Biochemist: The target is an Hpt domain from Eubacterium: MDSRYGMLKDVGIDIIELTDNMGFDDKMIEYVFKAFLKDENFEKLCKSIECKDYETAFFAAHTLKGVLSNLAIKNLQLICSDIVEKLRHKDYDNIDCEFKEFCNMYNEIRDTIMEVYDE

The starting minibinder is: DEEEEEEEDSHSFFGRLLRRFKRRVKELKRRAEEKGMSEEEYKKAIKKLREEFLEALFSLDDDDDD

Structure prediction before any mutation:
């Protein structure tokens, strides 16, 4: 049980914030992270950045930032927030490096959640 | 509170459920502090909020049209 939370903590999920401040119990944490695996905003963001559709990218990133914040995925939330602000200010030339970092971290977190809660 | 007025178009259904839960917990904690709610009363209330959240979440997944 604690080993699962150790894995989640290692990728930047603040379990103590979820339980102590946000009111989650163990069952709810499992189900919200499984639901997170089904969220489409990451794929929408990736596709929109690739197509240079920065209006769509902004909405996807903004939506994803909210989900990350409410799941206490702190490290990814910080990168996502910076991407949201760059899109808000139309600073498109300075996104690619940070977006690559975001994608790498997102994939690591997704894989960890799958390992912890899926077979 | 400060996040209540966001447009529906800027948030997924999952995101809206999470914000609603967060808002309800924040309100519960405020009431607990103002009224001196007992630990037992708080545990019962937060358990109900969790159950309502999961019912809403499963109701979308339980559509089982496939």
């Amino acid at each position: 049980m604690d080993s699962r939370y150790g894995m989640l903590k290692d990728v930047g999920i603040d379990i103590i914030e979820l339980t102590d401040n946000m009111g989650f119990d163990d069952k709810m944490i499992e189900y919200v992270f499984k639901a997170f695996l089904k969220d489409e905003n990451f794929e929408k963001l990736c596709k929109s950045i690739e197509c240079k559709d920065y209006e769509t990218a902004f909405f996807a990133a903004h939506t994803l930032k909210g989900v990350l914040s409410n799941l206490a995925i702190k490290n990814l939330q910080l990168i996502c927030s910076d991407i949201v602000e760059k899109l808000r200010h139309k600073d498109y030339d300075n996104i690619d490096c940070e977006f690559k970092e975001f994608c790498n971290m997102y994939n690591e977190i997704r894989d960890t959640i799958m390992e912890v809660y899926d077979e | 509170d400060e996040e209540e007025e966001e447009e529906e178009d800027s948030h997924s259904f999952f995101g809206r459920l999470l914000r609603r839960f967060k808002r309800r917990v924040k309100e519960l904690k405020r009431r607990a502090e103002e009224k001196g709610m007992s630990e037992e009363e708080y545990k019962k209330a937060i358990k109900k909020l969790r159950e309502e959240f999961l019912e809403a979440l499963f109701s979308l997944d339980d559509d089982d049209d496939d």

Structural biologist: All structures and binding outcomes here are computed predictions, and none has been measured.

Biochemist: Should I expect binder Phe21 to Asn to boost binding?

Structural biologist: Yes, a boost is likely. In the first helix, Phe21 lies against target Gly23, Phe24 and Met28. Asparagine instead meets target Met22 and hydrogen-bonds to its backbone, while binder Leu18, Lys22 and Val25 gain contacts nearby. The smaller, polar side chain may let the helix settle closer. This mutant becomes the incumbent, the design we build on and compare against.

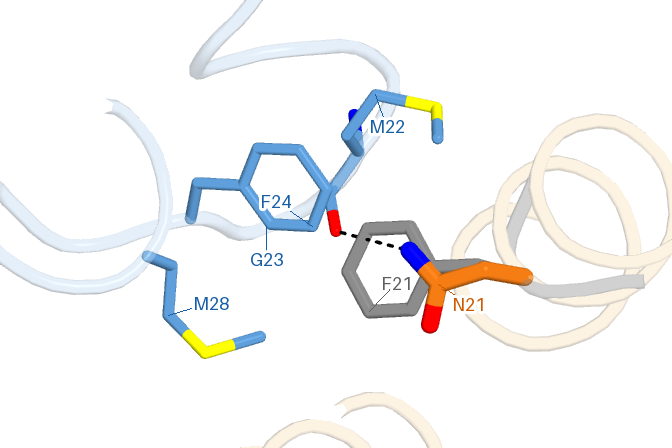
Phe21 to Asn beside target Met22, Gly23, Phe24 and Met28, with the old side chain gray, the new one orange and target residues blue. Throughout, dashed lines are the polar contacts of just the one model drawn; the text counts only contacts that most of the models share.

Biochemist: Is the mutant with Gly15 to Glu, Asp61 to Met and Asp64 to Met worse at binding than the incumbent?

Structural biologist: No, it's predicted to be better. Gly15 only grazes the target, whereas glutamate rests on target Gly66 and Val67. In the second helix, methionines replace aspartates that lack steady contacts: Met61 reaches target Ala35 and Lys38, and Met64 reaches Lys38. The added packing plausibly helps, though I can't divide the credit. All three are kept.

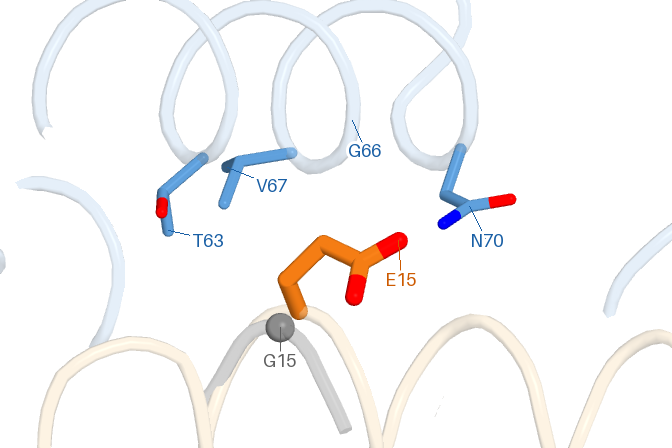
Gly15 to Glu near target Thr63, Gly66, Val67 and Asn70.

Biochemist: How would you classify His11 to Gly, Ser12 to Ile, Lys22 to Arg and Leu54 to Met together?

Structural biologist: Affinity-enhancing, by prediction. Positions 11 and 12 touch the target only lightly, before and after. Arg22 keeps lysine's contacts with target Asn21 and Met22 and adds a hydrogen bond to Asn70. Flexible Met54 reaches target Met28 as well as leucine's partner, Tyr31. Binder Asp9 gains a salt bridge to target Lys44, though some packing is lost elsewhere. No substitution is isolated, and all four join the incumbent.

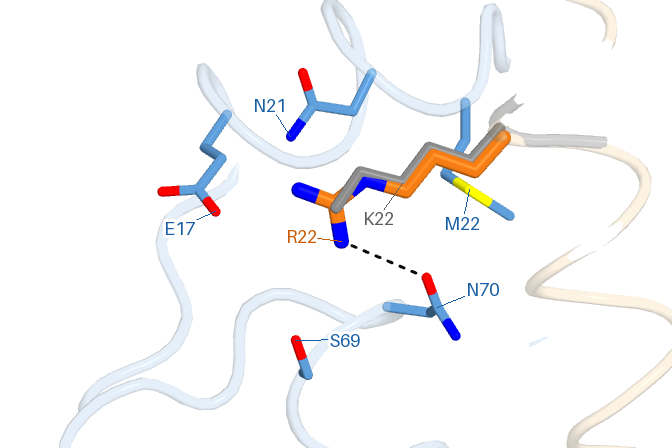
Lys22 to Arg near target Asn21, Met22 and Asn70.

Biochemist: Are Ser10 to Tyr, Leu18 to Asn and Val25 to Ser tolerated without loss of affinity?

Structural biologist: No, a large loss is predicted, and no reliable bound arrangement emerges. Ser10 is peripheral, but Leu18 sits among target Met22, Val67, Asn70 and Leu71, and Val25 covers target Asn21 and Met22. Making both polar probably strips away hydrophobic packing. The incumbent stays.

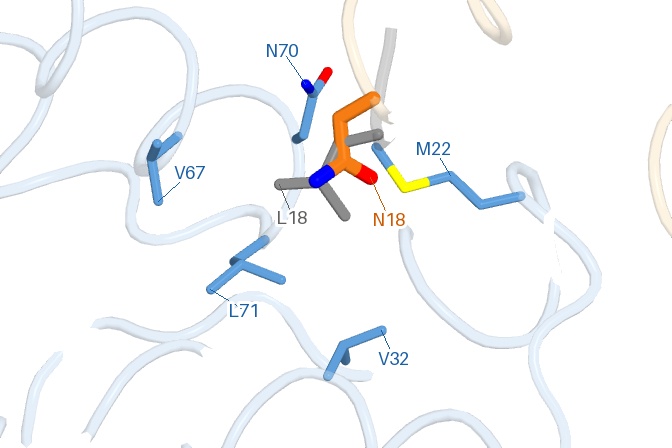
Leu18 to Asn with target Met22, Val67, Asn70 and Leu71.

Biochemist: Should I expect Leu18 to Ile alone to boost binding?

Structural biologist: No, expect a decline, so leucine stays. Isoleucine touches the same target residues, although the distant bridge from binder Asp9 to target Lys44 disappears. The contacts don't clearly explain this; branching nearer the backbone may fit the site less well.

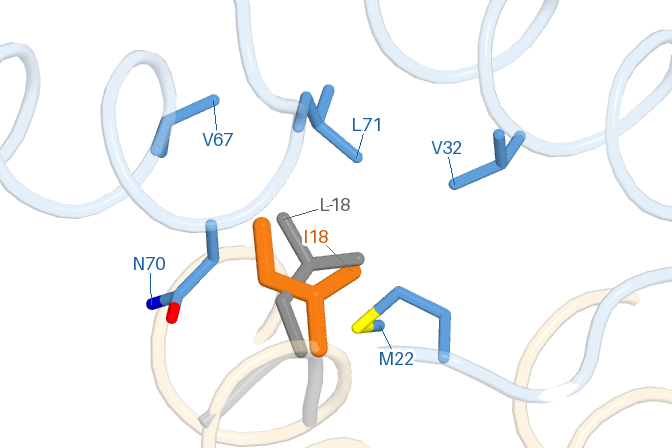
Leu18 to Ile among target Met22, Val67, Asn70 and Leu71.

Biochemist: Does combining Phe14 to Trp, Arg19 to Gln and Lys29 to Ala make binding worse?

Structural biologist: Yes, worse in the prediction, and it's set aside. Phe14 nestles among target Val32, Ala35, Phe36, Asp39, Val67 and Leu71. Bulkier tryptophan hydrogen-bonds to Asp39 but loses Val32. Gln19 turns a glancing contact with target Asn70 into a hydrogen bond, while Ala29 forfeits lysine's bond to the target Asp20 backbone. The new bonds apparently don't repay the losses.

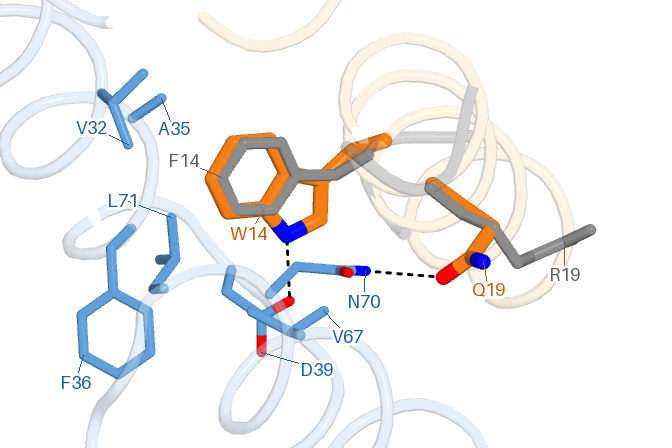
Phe14 to Trp and Arg19 to Gln with target Val32, Phe36, Asp39 and Asn70.

Biochemist: Classify the mutant with Leu18 to Tyr, Arg19 to Asp, Val25 to Leu and Phe58 to Leu.

Structural biologist: Predicted to be strongly affinity-reducing, so it's dropped. Tyr18 leaves target Val67 and Leu71 and picks up Phe24, and binder Phe14 loses target Val32, Phe36 and Asp39. Asp19 has no lasting contact, while both new leucines keep their predecessors' partners. I suspect the large ring at 18 unseats Phe14, but it isn't isolated.

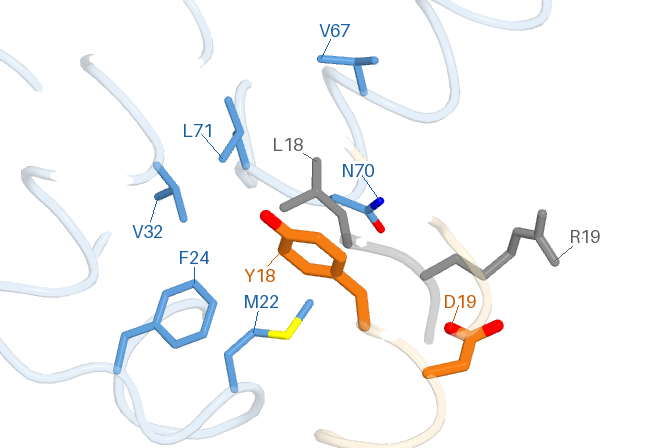
Leu18 to Tyr and Arg19 to Asp near target Met22, Phe24, Val67 and Leu71.

Biochemist: Is affinity preserved with Glu7 to Ala, Asp9 to Asn, Gly11 to Thr and Phe14 to Trp?

Structural biologist: No, the prediction is a loss, and the incumbent holds. Ala7 only skims target Glu40, and Thr11 gains packing on target Asn41, but neutral Asn9 gives up the bridge to target Lys44. Trp14 again bonds to target Asp39, this time losing both Val32 and Leu71. Tryptophan may be too big here, though both its mutants carry other changes.

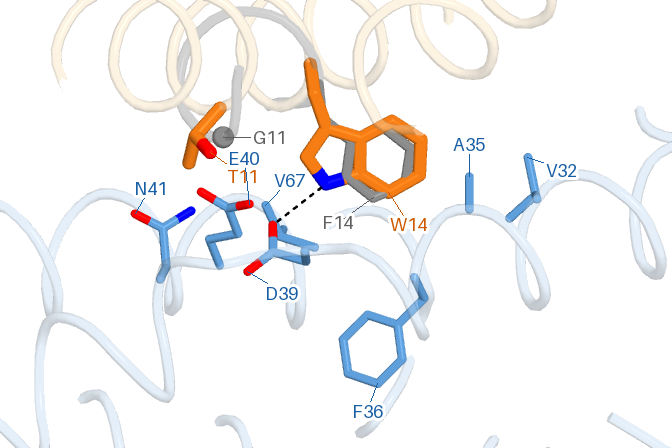
Phe14 to Trp and Gly11 to Thr near target Val32, Phe36, Asp39 and Asn41.

Biochemist: Would Glu8 to Asp boost binding?

Structural biologist: No, expect essentially no change. This loop position goes from no steady contact to brushing target Lys44, and the binder's Gly11 backbone gains a hydrogen bond to target Asn41. Such edge contacts seem to add little. Glu8 stays.

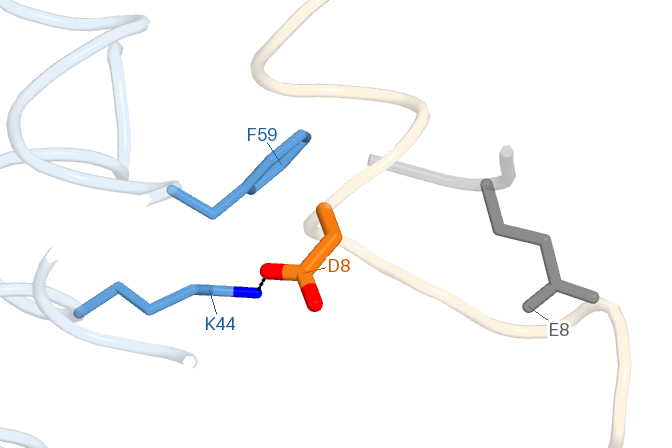
Glu8 to Asp near target Lys44 and Phe59, with the old binder overlaid on the new pose.

Biochemist: Is binding worse with Arg22 to Leu, Lys29 to Leu, Arg50 to Phe and Leu57 to Ser?

Structural biologist: Yes, predicted to be far worse, with no trustworthy pose, so none is kept. The new side chains can't supply the hydrogen bonds that Arg22, Lys29 and Arg50 make to target Asn70 and the Asp20 and Gly23 backbones. Serine is also a poor stand-in for Leu57 against target Tyr31. Any of these could contribute.

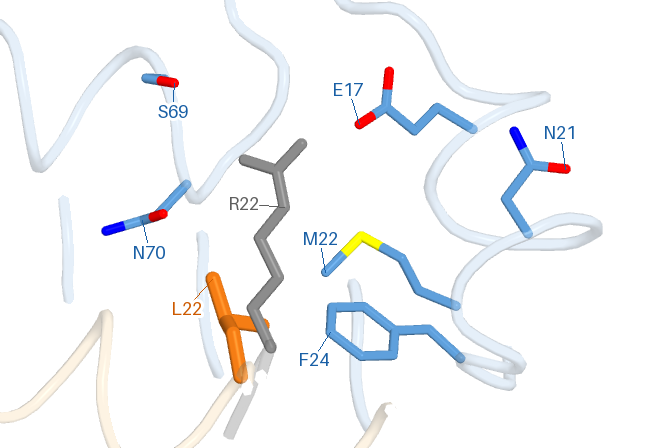
Arg22 to Leu with target Asn21, Met22 and Asn70.

Biochemist: How do you classify Asp9 to His, Phe14 to Asn, Arg19 to Lys and Phe53 to Leu?

Structural biologist: Sharply affinity-reducing, as modelled, and discarded. Positions 9, 14 and 19 are left without stable contacts, and Leu53 keeps target Phe24 and Met28 but loses Val32. The binder shifts, bringing its Ile12 and Phe13 onto target Ala35 and pulling its Leu18 off target Val67 and Leu71. That suggests Phe14 helps anchor the pose, though it doesn't change alone.

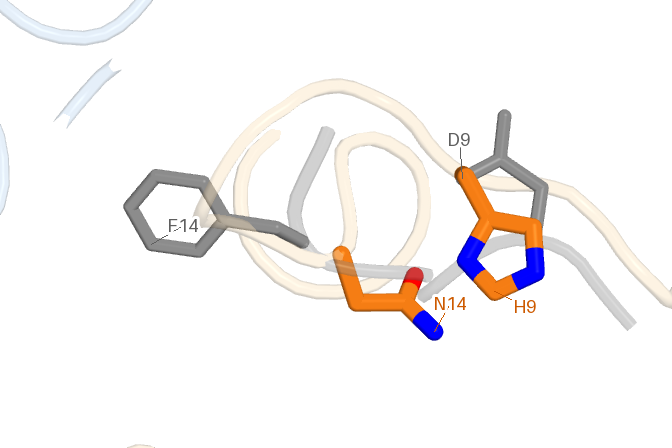
Phe14 to Asn and Asp9 to His, with the old binder overlaid on the new pose and no target residue close enough to draw.

Biochemist: Is Glu33 to Tyr tolerated?

Structural biologist: Yes, with predicted affinity about unchanged. Neither side chain at this first-helix position engages the target, so the ring has nothing there to pack against. Glu33 remains.

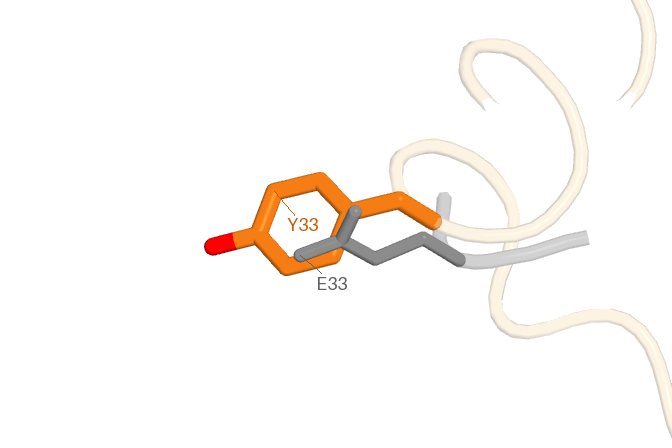
Glu33 to Tyr, with no target residue close enough to draw.

Biochemist: Should I expect a boost from Ile12 to Leu?

Structural biologist: No, expect much the same binding. Isoleucine grazes target Asn41, Phe59 and Thr63, and leucine only Thr63. With so little buried, shape probably matters less than at position 18. Ile12 is retained.

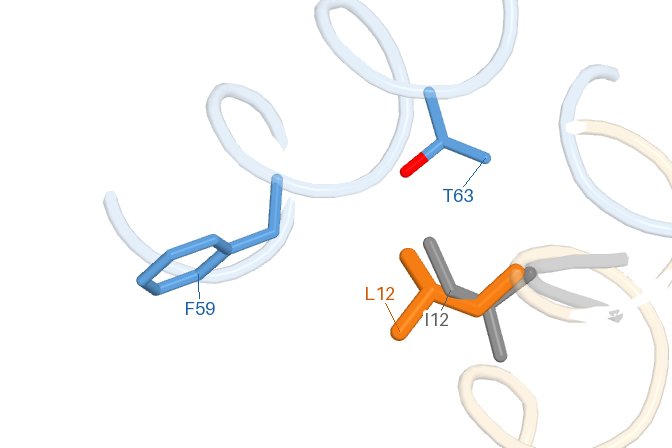
Ile12 to Leu near target Phe59 and Thr63.

Biochemist: Is the mutant with Phe14 to His, Arg50 to Lys and Phe58 to Tyr a worse binder?

Structural biologist: Yes, much worse by prediction, and it can't be placed confidently on the target. Histidine would put a polar ring in Phe14's largely hydrophobic site, which is my main suspicion. But lysine could alter Arg50's bond to target Gly23, and tyrosine Phe58's fit against target Tyr31. The incumbent stands.

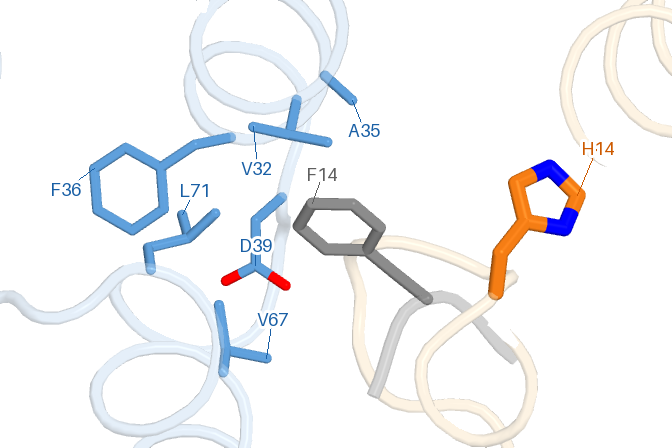
Phe14 to His with target Val32, Ala35, Phe36, Val67 and Leu71.

Biochemist: Classify Ser10 to Ala, Asn21 to Ser and Phe53 to Ile together.

Structural biologist: Heavily affinity-reducing in the model, so we leave them. Ala10 gives up only a faint touch on target Glu40. Ser21 loses asparagine's packing and backbone bond with target Met22, and Ile53 keeps target Met28 but loses Phe24 and Val32. Binder Phe14 and Leu18 also shed contacts. The shorter side chains probably loosen the central packing, despite gains elsewhere.

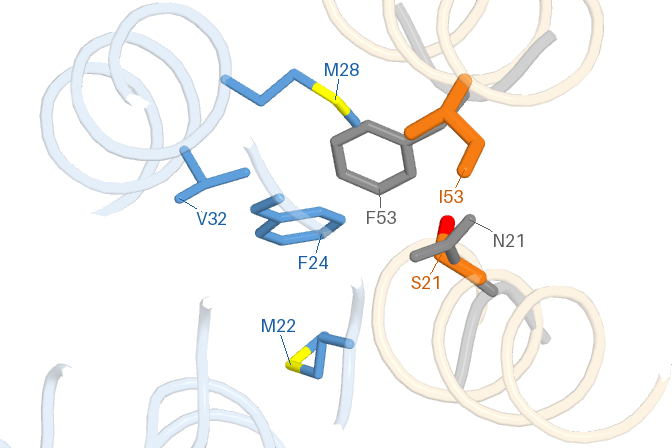
Phe53 to Ile and Asn21 to Ser near target Met22, Phe24, Met28 and Val32.

Biochemist: Are Glu15 to Gln, Val25 to Asp and Leu57 to Val tolerated?

Structural biologist: No, predicted affinity falls steeply, and none is carried forward. Gln15 keeps glutamate's contacts with target Thr63, Gly66 and Val67, and Val57 still meets target Tyr31. Asp25, however, hardly reaches target Asn21 and Met22, and binder Leu18 and Asn21 both lose hold of Met22. A charge beside that hydrophobic side chain is a plausible cause, though not isolated.

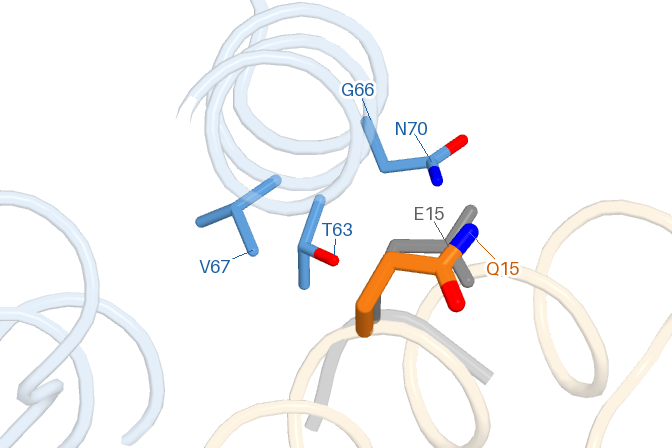
Glu15 to Gln beside target Thr63, Gly66 and Val67.

Biochemist: Would Arg50 to Gln improve binding?

Structural biologist: No, expect no real change. From the second helix, glutamine preserves both the hydrogen bond to the target Gly23 backbone and the packing on target Met28, so positive charge seems dispensable. Arg50 stays.

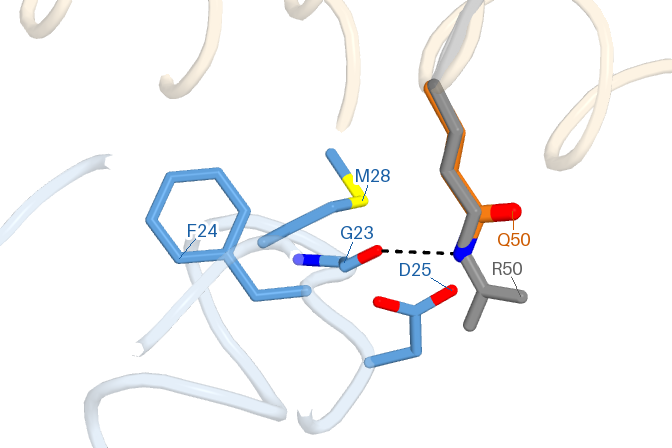
Arg50 to Gln near target Gly23, Asp25 and Met28.

Biochemist: Is Met54 to Pro worse than the incumbent?

Structural biologist: Yes, predicted to be far worse. Proline keeps target Met28 but loses Tyr31, and, lacking a backbone amide hydrogen, probably distorts the second helix. New contacts elsewhere, including a salt bridge from binder Lys29 to target Asp20, don't compensate. Methionine stays.

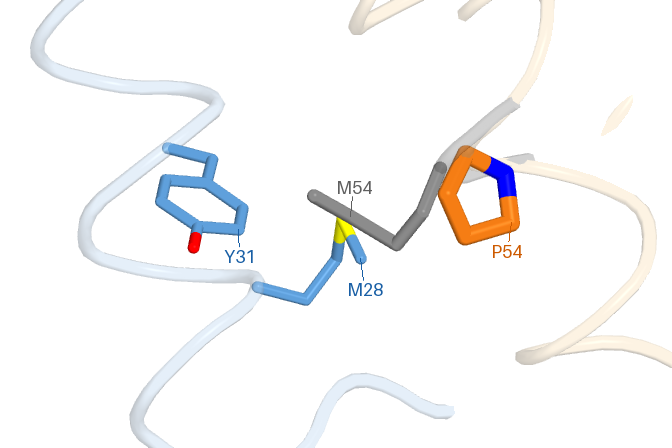
Met54 to Pro beside target Met28 and Tyr31.

Biochemist: How would you classify Arg50 to Asp?

Structural biologist: Affinity-reducing, according to the prediction, so it isn't adopted. Aspartate still touches target Met28 but loses the Gly23 backbone bond. Unlike arginine and glutamine, it can't donate a side-chain hydrogen bond, and its charge may be unwelcome near target Asp25.

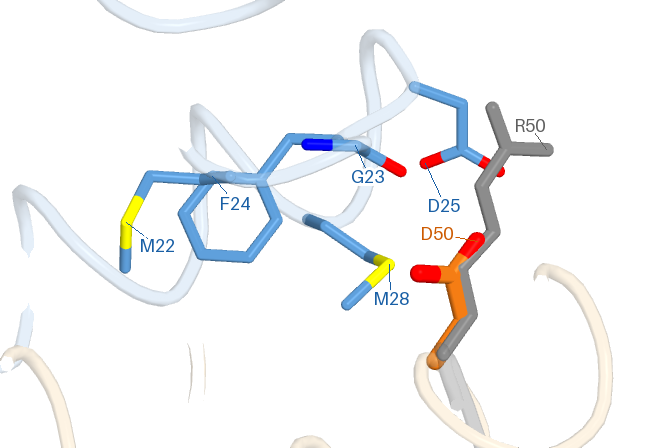
Arg50 to Asp near target Gly23, Asp25 and Met28.

Biochemist: Which design is best overall?

Structural biologist: The third mutant, with a confidently modelled interface and predicted binding far better than the start. It carries Gly11, Ile12, Glu15, Asn21, Arg22, Met54, Met61 and Met64: DEEEEEEEDSGIFFERLLRRNRRRVKELKRRAEEKGMSEEEYKKAIKKLREEFMEALFSLMDDMDD

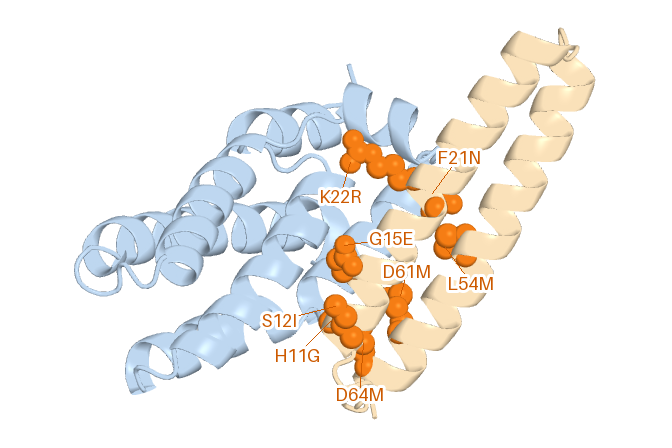
The final complex, with the target pale blue, the binder pale orange and side chains that differ from the start as orange spheres.

Biochemist: What does this target want from a binder?

Structural biologist: The predictions favor a closely fitted hydrophobic center: binder Phe14 and Leu18 against the target's Val32, Phe36, Val67 and Leu71 patch, Val25 on target Met22, and Phe53 across target Phe24, Met28 and Val32. Nonpolar side chains at binder 54, 57, 58, 61 and 64 extend the contact over target Tyr31, Ala35 and Lys38, while Glu15 covers target Gly66 and Val67.

Around that center they favor hydrogen-bond donors: asparagine at binder 21 and arginine or glutamine at 50 for the target backbone, with Arg22 reaching target Asn70 and Lys29 the target Asp20 backbone. Binder positions 8, 12 and 33 accept the swaps tried.

They disfavor isoleucine at 18, aspartate at 50 and proline at 54. Less certainly, since those substitutions come in groups, they argue against polar or oversized residues at 14 and 18, polar ones at 25, and smaller ones at 53.